# Designing a minibinder against archaeal ribonuclease VapC

The target is ribonuclease VapC, from Archaea: MKKLIDTSALVENLRRGVLEEGALSVITLIEVLRGVSEGKRESVKSLLEESYAILGIDNRVVLAYCELYSELRKRGELVPDADLLVAATALAHGLTLVTKDRHFERLEKYGLKLELRS

The starting design is: KKPYIPTKDDREFMGIVKGDFLLSLKLLKEHGGSQKDVDFVTNNLNEFLRLAAEPDEDFPDALFEFQVISLAFLLRLLSKIRADADNSSSSD

Backbone model:
């Protein structure tokens, strides 16, 4: 397991029928499931949990989040909490974040490994 | 509900969804998949085809839902087939 796939990259994979192994943040799981109808939500959740490693917000993610937040606040570069939690998950687990969102580029200077897709 | 005309991109995505469901059925048949899994895919494929025959304003959200279901199921199925193959050949 080398990759943390964010919502933007996951949605693109789904649309193109691309089969890519990796981990998802629990934030990505939430973002997908909130777009799924109530009647299918449990089924889709089970499918995703069996297809990907789902990474929660554990102590390492909490500490990584706080460090990122502190550095970004000092520079006036704050991003939405969902993005910070995803980046912190990648940092805490030593994973490469796979995303279509250029907003993550500013986090590379804090050690985020990034695979930016177009 | 208001009728919706699928875009060119929508029609491409619809083809991928249908293809992934059909591939899942083929693989379940070839690898002795459970009747529960066959029924799940068959029911979702039939529901998708009914939606695709008369798309309405909810179609884009419904299409996304089927994109998730079809690909996630296929990923899980391929992972299970690989694990079963590894167990059969891991006696070296």
């Amino acid at each position: 397991m080398k990759k943390l796939i964010d919502t933007s990259a996951l949605v693109e994979n789904l649309r193109r029928g691309v089969l890519e192994e990796g981990a998802l943040s629990v934030i990505t799981l939430i973002e997908v499931l909130r777009g799924v109808s109530e009647g299918k939500r449990e089924s889709v959740k089970s499918l995703l949990e069996e297809s990907y490693a789902i990474l929660g917000i554990d102590n390492r993610v909490v500490l990584a989040y706080c460090e990122l937040y502190s550095e970004l606040r000092k520079r006036g570069e704050l991003v939405p909490d969902a993005d910070l939690l995803v980046a912190a998950t990648a940092l805490a687990h030593g994973l490469t974040l796979v995303t279509k969102d250029r907003h993550f580029e500013r986090l590379e200077k804090y050690g985020l490994k990034l695979e930016l897709r177009s | 509900k208001k009728p919706y005309i699928p875009t060119k991109d929508d029609r491409e995505f619809m083809g991928i969804v249908k293809g992934d469901f059909l591939l899942s059925l083929k693989l379940l048949k070839e690898h002795g998949g459970s009747q529960k899994d066959v029924d799940f895919v068959t029911n979702n494929l039939n529901e998708f085809l009914r939606l695709a025959a008369e798309p309405d304003e909810d179609f884009p959200d419904a299409l996304f839902e089927f994109q998730v279901i079809s690909l996630a199921f296929l990923l899980r199925l391929l992972s299970k087939i690989r694990a079963d193959a590894d167990n059969s050949s891991s006696s070296d």

Both the structures and the effects of each swap are inferred by computation, not measured.

## Helix 3 and its neighbours

The first variant is Arg76Glu/Arg82Ala. Both binder arginines lie in helix 3 and form salt bridges, Arg76 with target Glu50 and Arg82 with target Glu21. The pair is expected to hurt, so the starting sequence remains the working design. The variant cannot be placed reliably on the target, but it plausibly suffers from losing two charge pairs and setting an acid opposite Glu50.

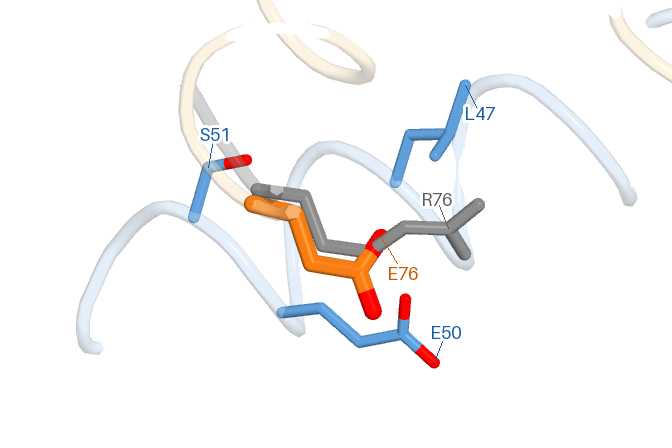
Arg76Glu, with the old side chain in gray, the new one in orange, and target Leu47, Glu50 and Ser51 in blue. Here and below, any dashes link polar atoms that lie close in one sampled model; the text counts only contacts that most of the models share.

Phe64Lys/Phe73Trp changes two helix 3 rings that rest against target Val11 and Leu47, respectively. It comes out behind in the prediction, with its new contacts uncertain. Either a charge beside valine or a larger ring beside leucine could be responsible.

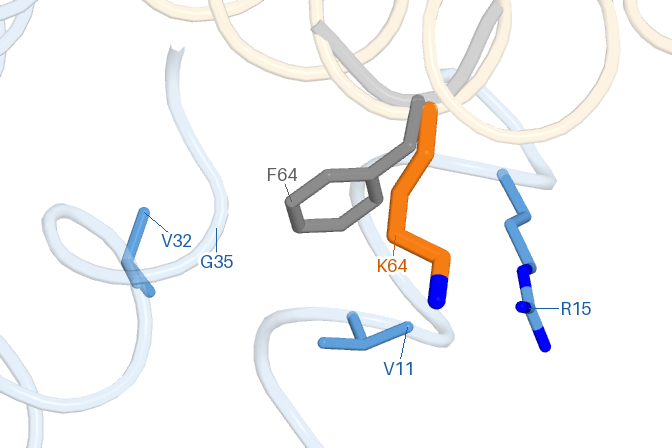
Phe64Lys, overlaid on the earlier design's pose, with target Val11, Arg15, Val32 and Gly35.

Phe73Ile alters only the second of those rings, the one against target Leu47. This swap is expected to hurt. No dependable arrangement emerges, but since isoleucine is also hydrophobic, the shape and reach of phenylalanine probably matter.

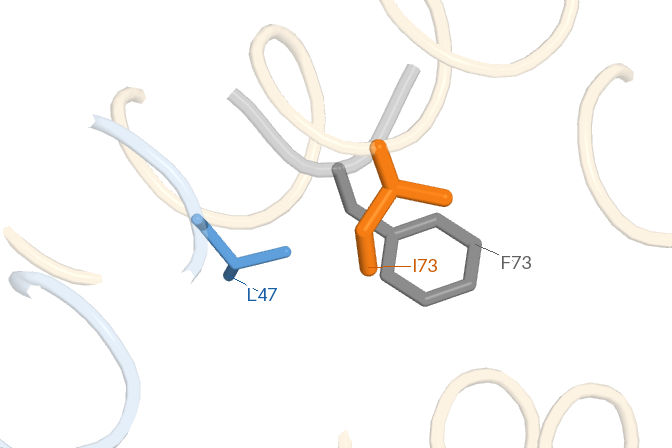
Phe73Ile beside target Leu47.

Ala72Ile enlarges a helix 3 residue that touches target Leu47 and hydrogen-bonds through its backbone to target Ser51. The prediction puts it behind and leaves its placement unresolved. Alanine lets helices approach closely, and a branched side chain may hold them apart.

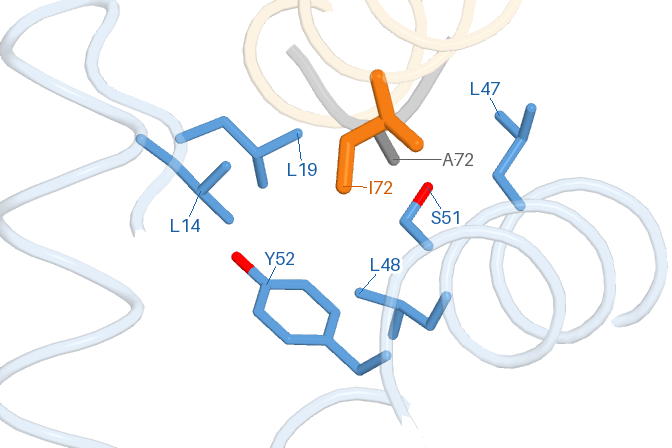
Ala72Ile among target Leu14, Leu47, Leu48 and Ser51.

In Glu65Trp, the original helix 3 glutamate lies against target Val36 and Lys40 and hydrogen-bonds to target Ser37. The variant comes out behind. Its contacts are unclear, though a bulky indole is unlikely to replace a carboxylate's polar interactions with this loop.

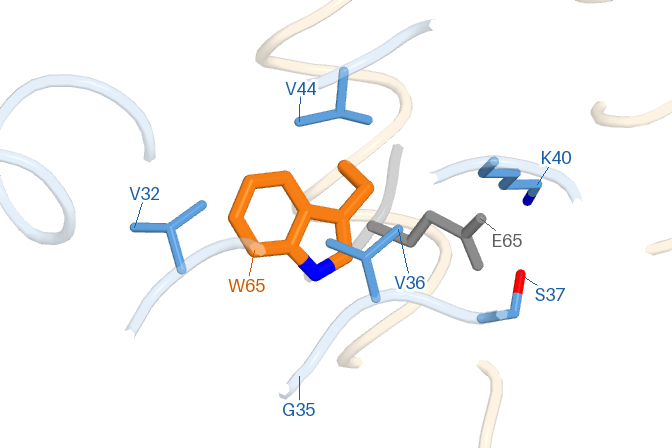
Glu65Trp near target Val36, Ser37 and Lys40.

Phe64Tyr/Gln67His changes the helix 3 residues that meet target Val11 and Arg15, respectively. Together the swaps are expected to hurt. Without a trustworthy model of the complex, the added hydroxyl and the stiffer histidine are equally possible causes.

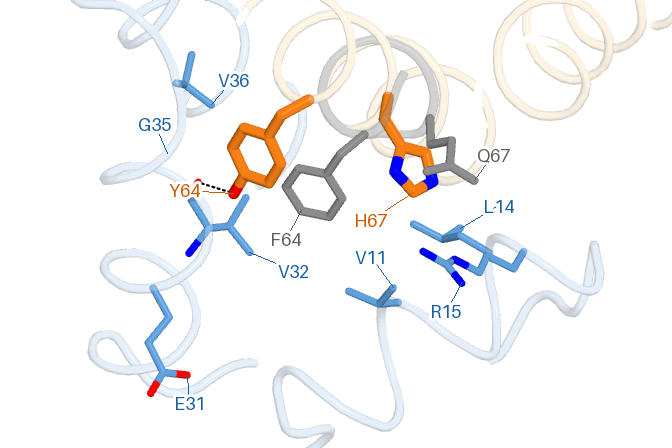
Phe64Tyr/Gln67His with target Val11, Leu14, Arg15 and Val32.

Phe40Thr/Glu65Trp replaces a helix 2 ring lying against target Ser43 and Leu47, along with the glutamate bonded to target Ser37. It falls behind in the prediction and has no well-defined position. The tryptophan is unfavourable by itself, so this says little about threonine.

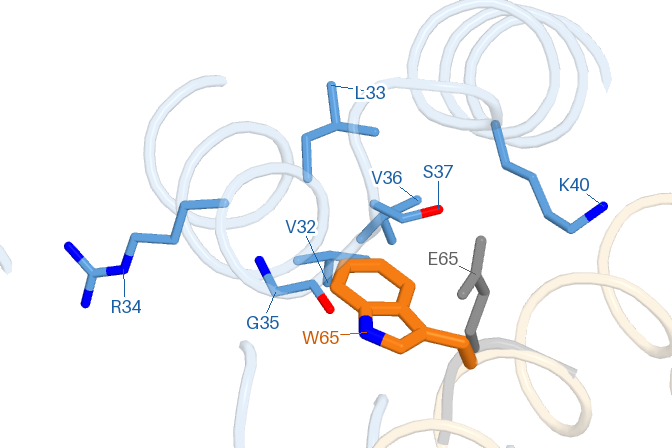
Glu65Trp, overlaid on the earlier design's pose, with target Gly35, Val36, Ser37 and Lys40.

Ile69Tyr/Arg76His alters a helix 3 contact with target Val44 and Leu47, plus the salt bridge to target Glu50. The combination is expected to hurt. The new geometry is uncertain, but tyrosine may crowd the hydrophobic patch, and the shorter, mostly neutral histidine may pair poorly with glutamate.

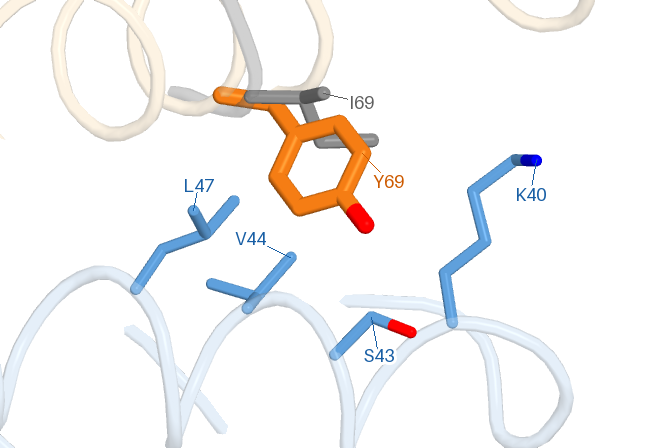
Ile69Tyr, overlaid on the earlier design's pose, with target Lys40, Ser43, Val44 and Leu47.

Phe64Leu/Phe66Glu removes the ring against target Val11 and another in helix 3 that only grazes target Lys40. This variant comes out behind, leaving the working design unchanged. No reliable contacts are available to explain the result.

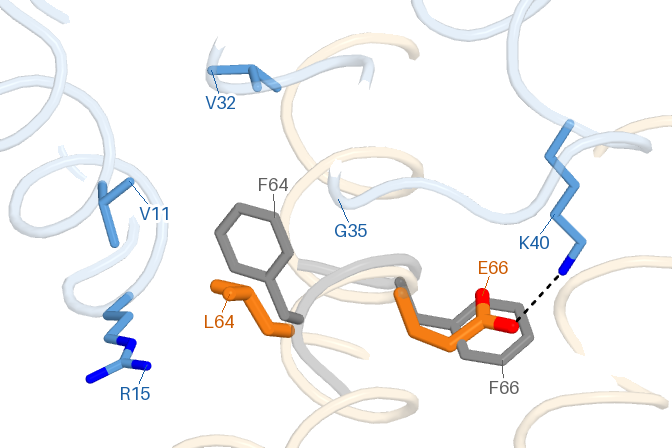
Phe64Leu/Phe66Glu with target Val11, Val32, Gly35 and Lys40.

## The flanking contacts of helices 1 and 2

Ile16Thr/Phe40Tyr changes a helix 1 residue resting on target Arg16 and the helix 2 ring against target Ser43 and Leu47. It comes out ahead in the prediction and becomes the working design. Binder Thr16 now only brushes target residues Leu14 through Gly17, and binder Tyr40 makes light contact with target Leu47. These sparser contacts do not explain the gain, and neither swap can be credited alone.

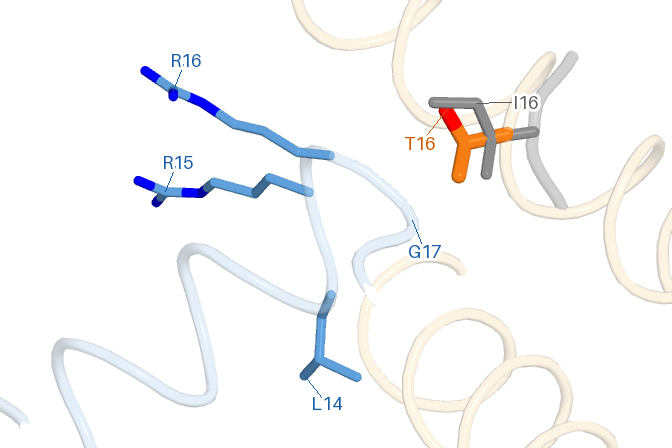
Ile16Thr beside target Leu14, Arg15, Arg16 and Gly17.

Thr16Leu/Tyr40Ala replaces both of those lightly touching residues. It is expected to hurt badly, and the binder's placement becomes uncertain. Losing the ring at binder position 40 may remove support beside target Leu47, although the leucine could also contribute.

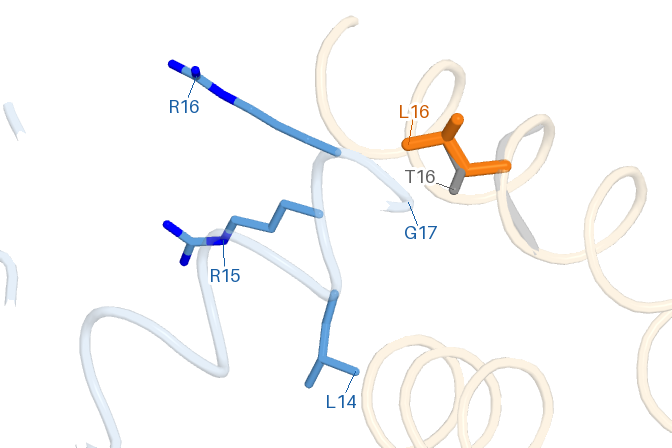
Thr16Leu, overlaid on the earlier design's pose, with target Leu14, Arg15, Arg16 and Gly17.

In Asp20Leu/Ile69Phe, the original helix 1 aspartate just reaches target Gly17, while the isoleucine sits against target Val44. The variant comes out far behind, with no dependable contacts. Like the earlier tyrosine, phenylalanine may be too bulky for binder position 69, but neither is tested alone.

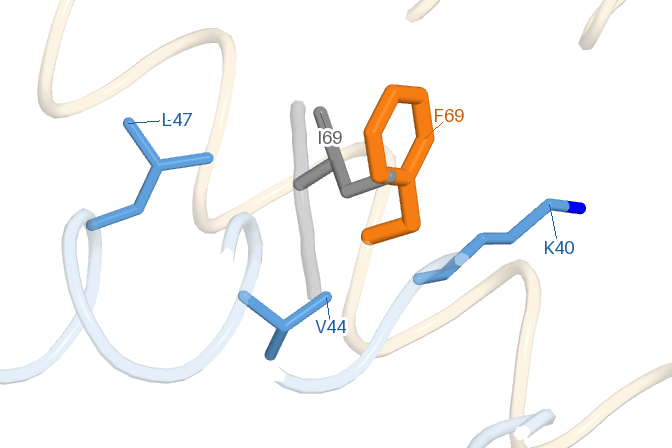
Ile69Phe with target Lys40, Val44 and Leu47.

## The target's Leu19 loop and Lys40 helix

Leu71His changes a helix 3 leucine that touches target Asn13, Leu14, Gly17 and Leu19. The swap is expected to help greatly and joins the working design. Histidine keeps all of these contacts except Gly17, and elsewhere binder Glu65 gains a hydrogen bond to the backbone of target Ser37. A polar side chain probably suits this spot, where a target helix gives way to a loop and backbone groups tend to be exposed.

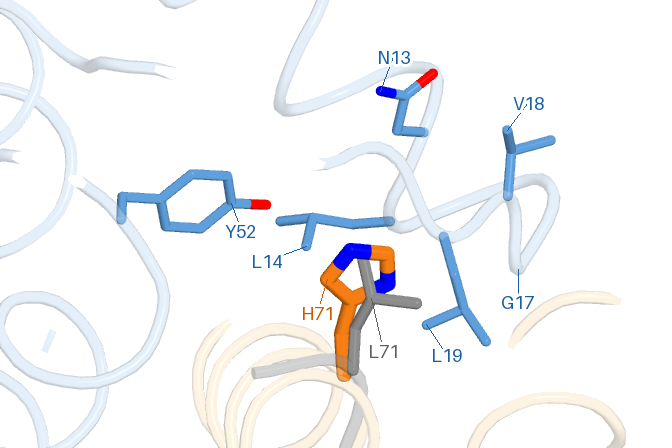
Leu71His among target Asn13, Leu14, Gly17 and Leu19.

Glu47Trp/Ile69Gln replaces a helix 2 glutamate salt-bridged to target Lys40 and the isoleucine against target Val44. The prediction places it far behind. Glutamine still meets Val44, but tryptophan only skims Lys40, and binder Asn44 loses its hydrogen bond to that lysine. New contacts from binder Glu65 and Val68 apparently cannot offset the lost polar partners, the polar amide beside valine, or both.

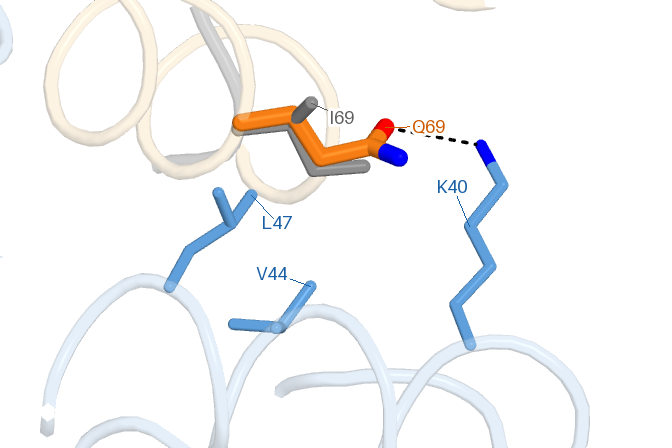
Ile69Gln with target Lys40, Val44 and Leu47.

Thr16Ile/His71Asn changes the threonine that brushes target Leu14, Arg15 and Gly17, and the histidine against target Asn13, Leu14 and Leu19. This variant comes out ahead and is carried forward as the working design. Binder Ile16 regains its contact with target Arg16, while binder Asn71 touches target Leu14 and hydrogen-bonds to the backbone of target Val18. Binder Arg76 also picks up target Ser51. The new hydrogen bond fits a preference for polarity at position 71, though the restored isoleucine may contribute too.

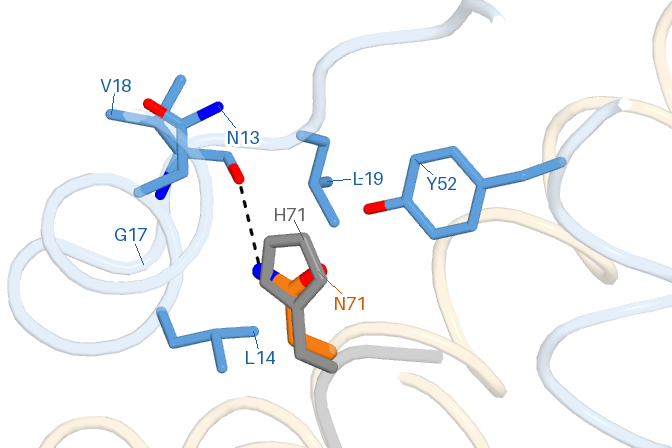
His71Asn among target Leu14, Gly17, Val18 and Leu19.

Asn44His/Ala72Leu alters the helix 2 asparagine bonded to target Lys40 and the alanine beside target Leu47 and Ser51. The pair is expected to hurt severely. Leucine reaches target Leu14, Leu47 and Leu48 and keeps the backbone bond to Ser51, but histidine hardly meets Lys40. Binder Glu65 loses a salt bridge to that lysine, and binder Phe64 shifts from target Val32 and Gly35 to Val11. Despite some added contacts, bulk at position 72 may displace the helix, in keeping with Ala72Ile, though the histidine's share is unknown.

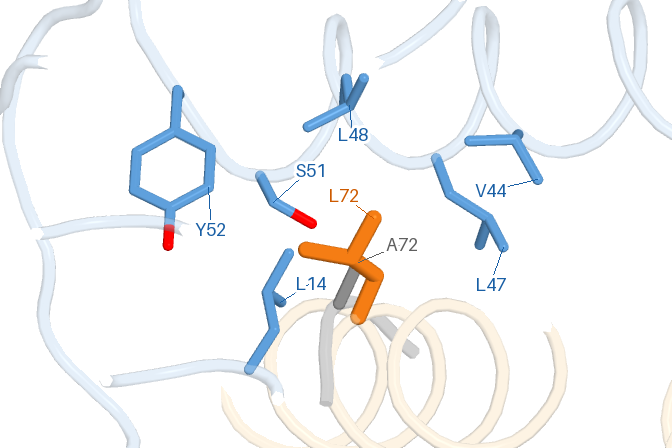
Ala72Leu among target Leu14, Leu47, Leu48 and Ser51.

## The rim and the hydrophobic centre

Phe13Thr/Asn87Asp replaces a helix 1 ring lying on target Arg15 and a helix 3 residue with no consistent target contact. The prediction is about level, and the working design is retained. Threonine only grazes Arg15 and aspartate finds no steady partner, which suggests that this ring contributes little.

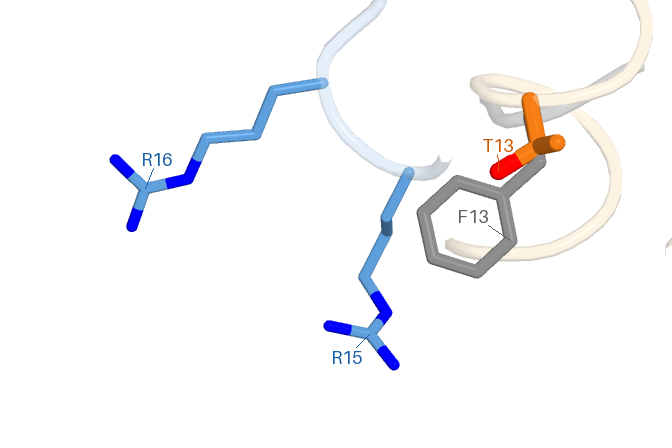
Phe13Thr beside target Arg15 and Arg16.

Tyr40Phe/Val68Ser changes the tyrosine that lightly touches target Ser43 and Leu47, and a helix 3 valine set against target Val32 and Leu48. It comes out behind. Phenylalanine settles on target Leu47 and serine meets target Val44, while binder Phe64 shifts and binder Glu65 loses its salt bridge to target Lys40. A small polar residue probably fills the hydrophobic centre poorly, although removing the tyrosine hydroxyl may also matter.

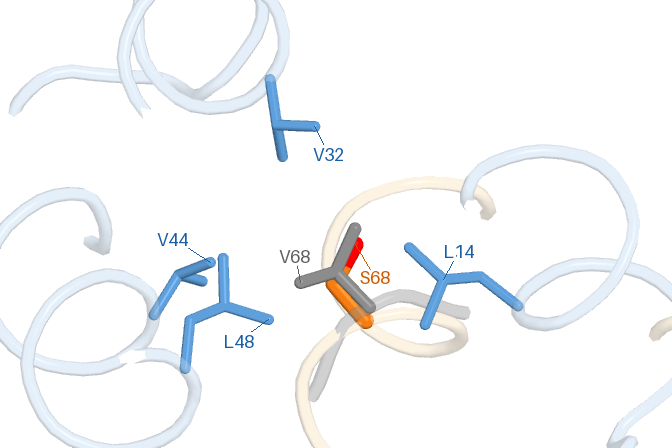
Val68Ser among target Leu14, Val32, Val44 and Leu48.

## The whole interface

The best design of the series differs from the start by Phe40Tyr/Leu71Asn. It comes out far ahead of the start, with a confidently predicted interface.

Its sequence is: KKPYIPTKDDREFMGIVKGDFLLSLKLLKEHGGSQKDVDYVTNNLNEFLRLAAEPDEDFPDALFEFQVISNAFLLRLLSKIRADADNSSSSD

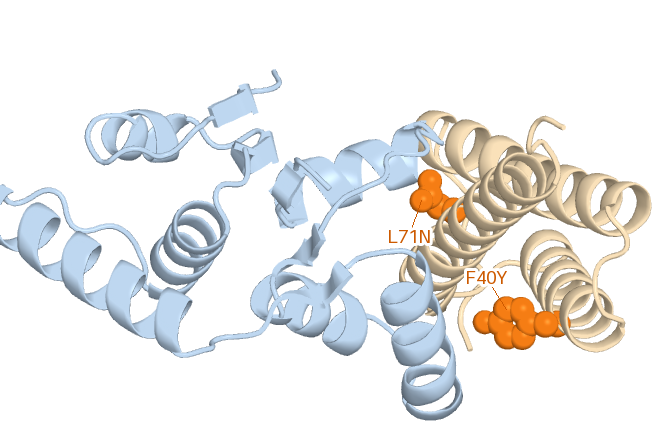
The final complex, with the target in pale blue, the binder in pale orange, and the side chains changed by Phe40Tyr/Leu71Asn as orange spheres.

The predictions favour a binder whose helix 3 carries most of the interface. Its Phe64, Val68, Ile69, Ala72 and Phe73 cover target Val32, Val44, Leu47 and Leu48, while its Leu74 and Leu75 meet target Leu19. Single swaps support a small residue at binder position 72, phenylalanine over isoleucine at 73, and a polar side chain at 71, beside the target loop.

Around this centre, the favoured designs keep complementary polar partners: binder Asn44, Glu47 and Glu65 around target Lys40, binder Glu65 also at target Ser37, and binder Arg76 and Arg82 opposite target Glu50 and Glu21. They also carry tyrosine at binder position 40, although its effect is never isolated, while position 13 appears tolerant.

The predictions disfavour bulk at binder position 72 and tryptophan at 65. With less certainty, because the swaps come in pairs, they also argue against aromatic or polar residues at 69, serine at 68, replacing Phe64, and giving up the salt bridges.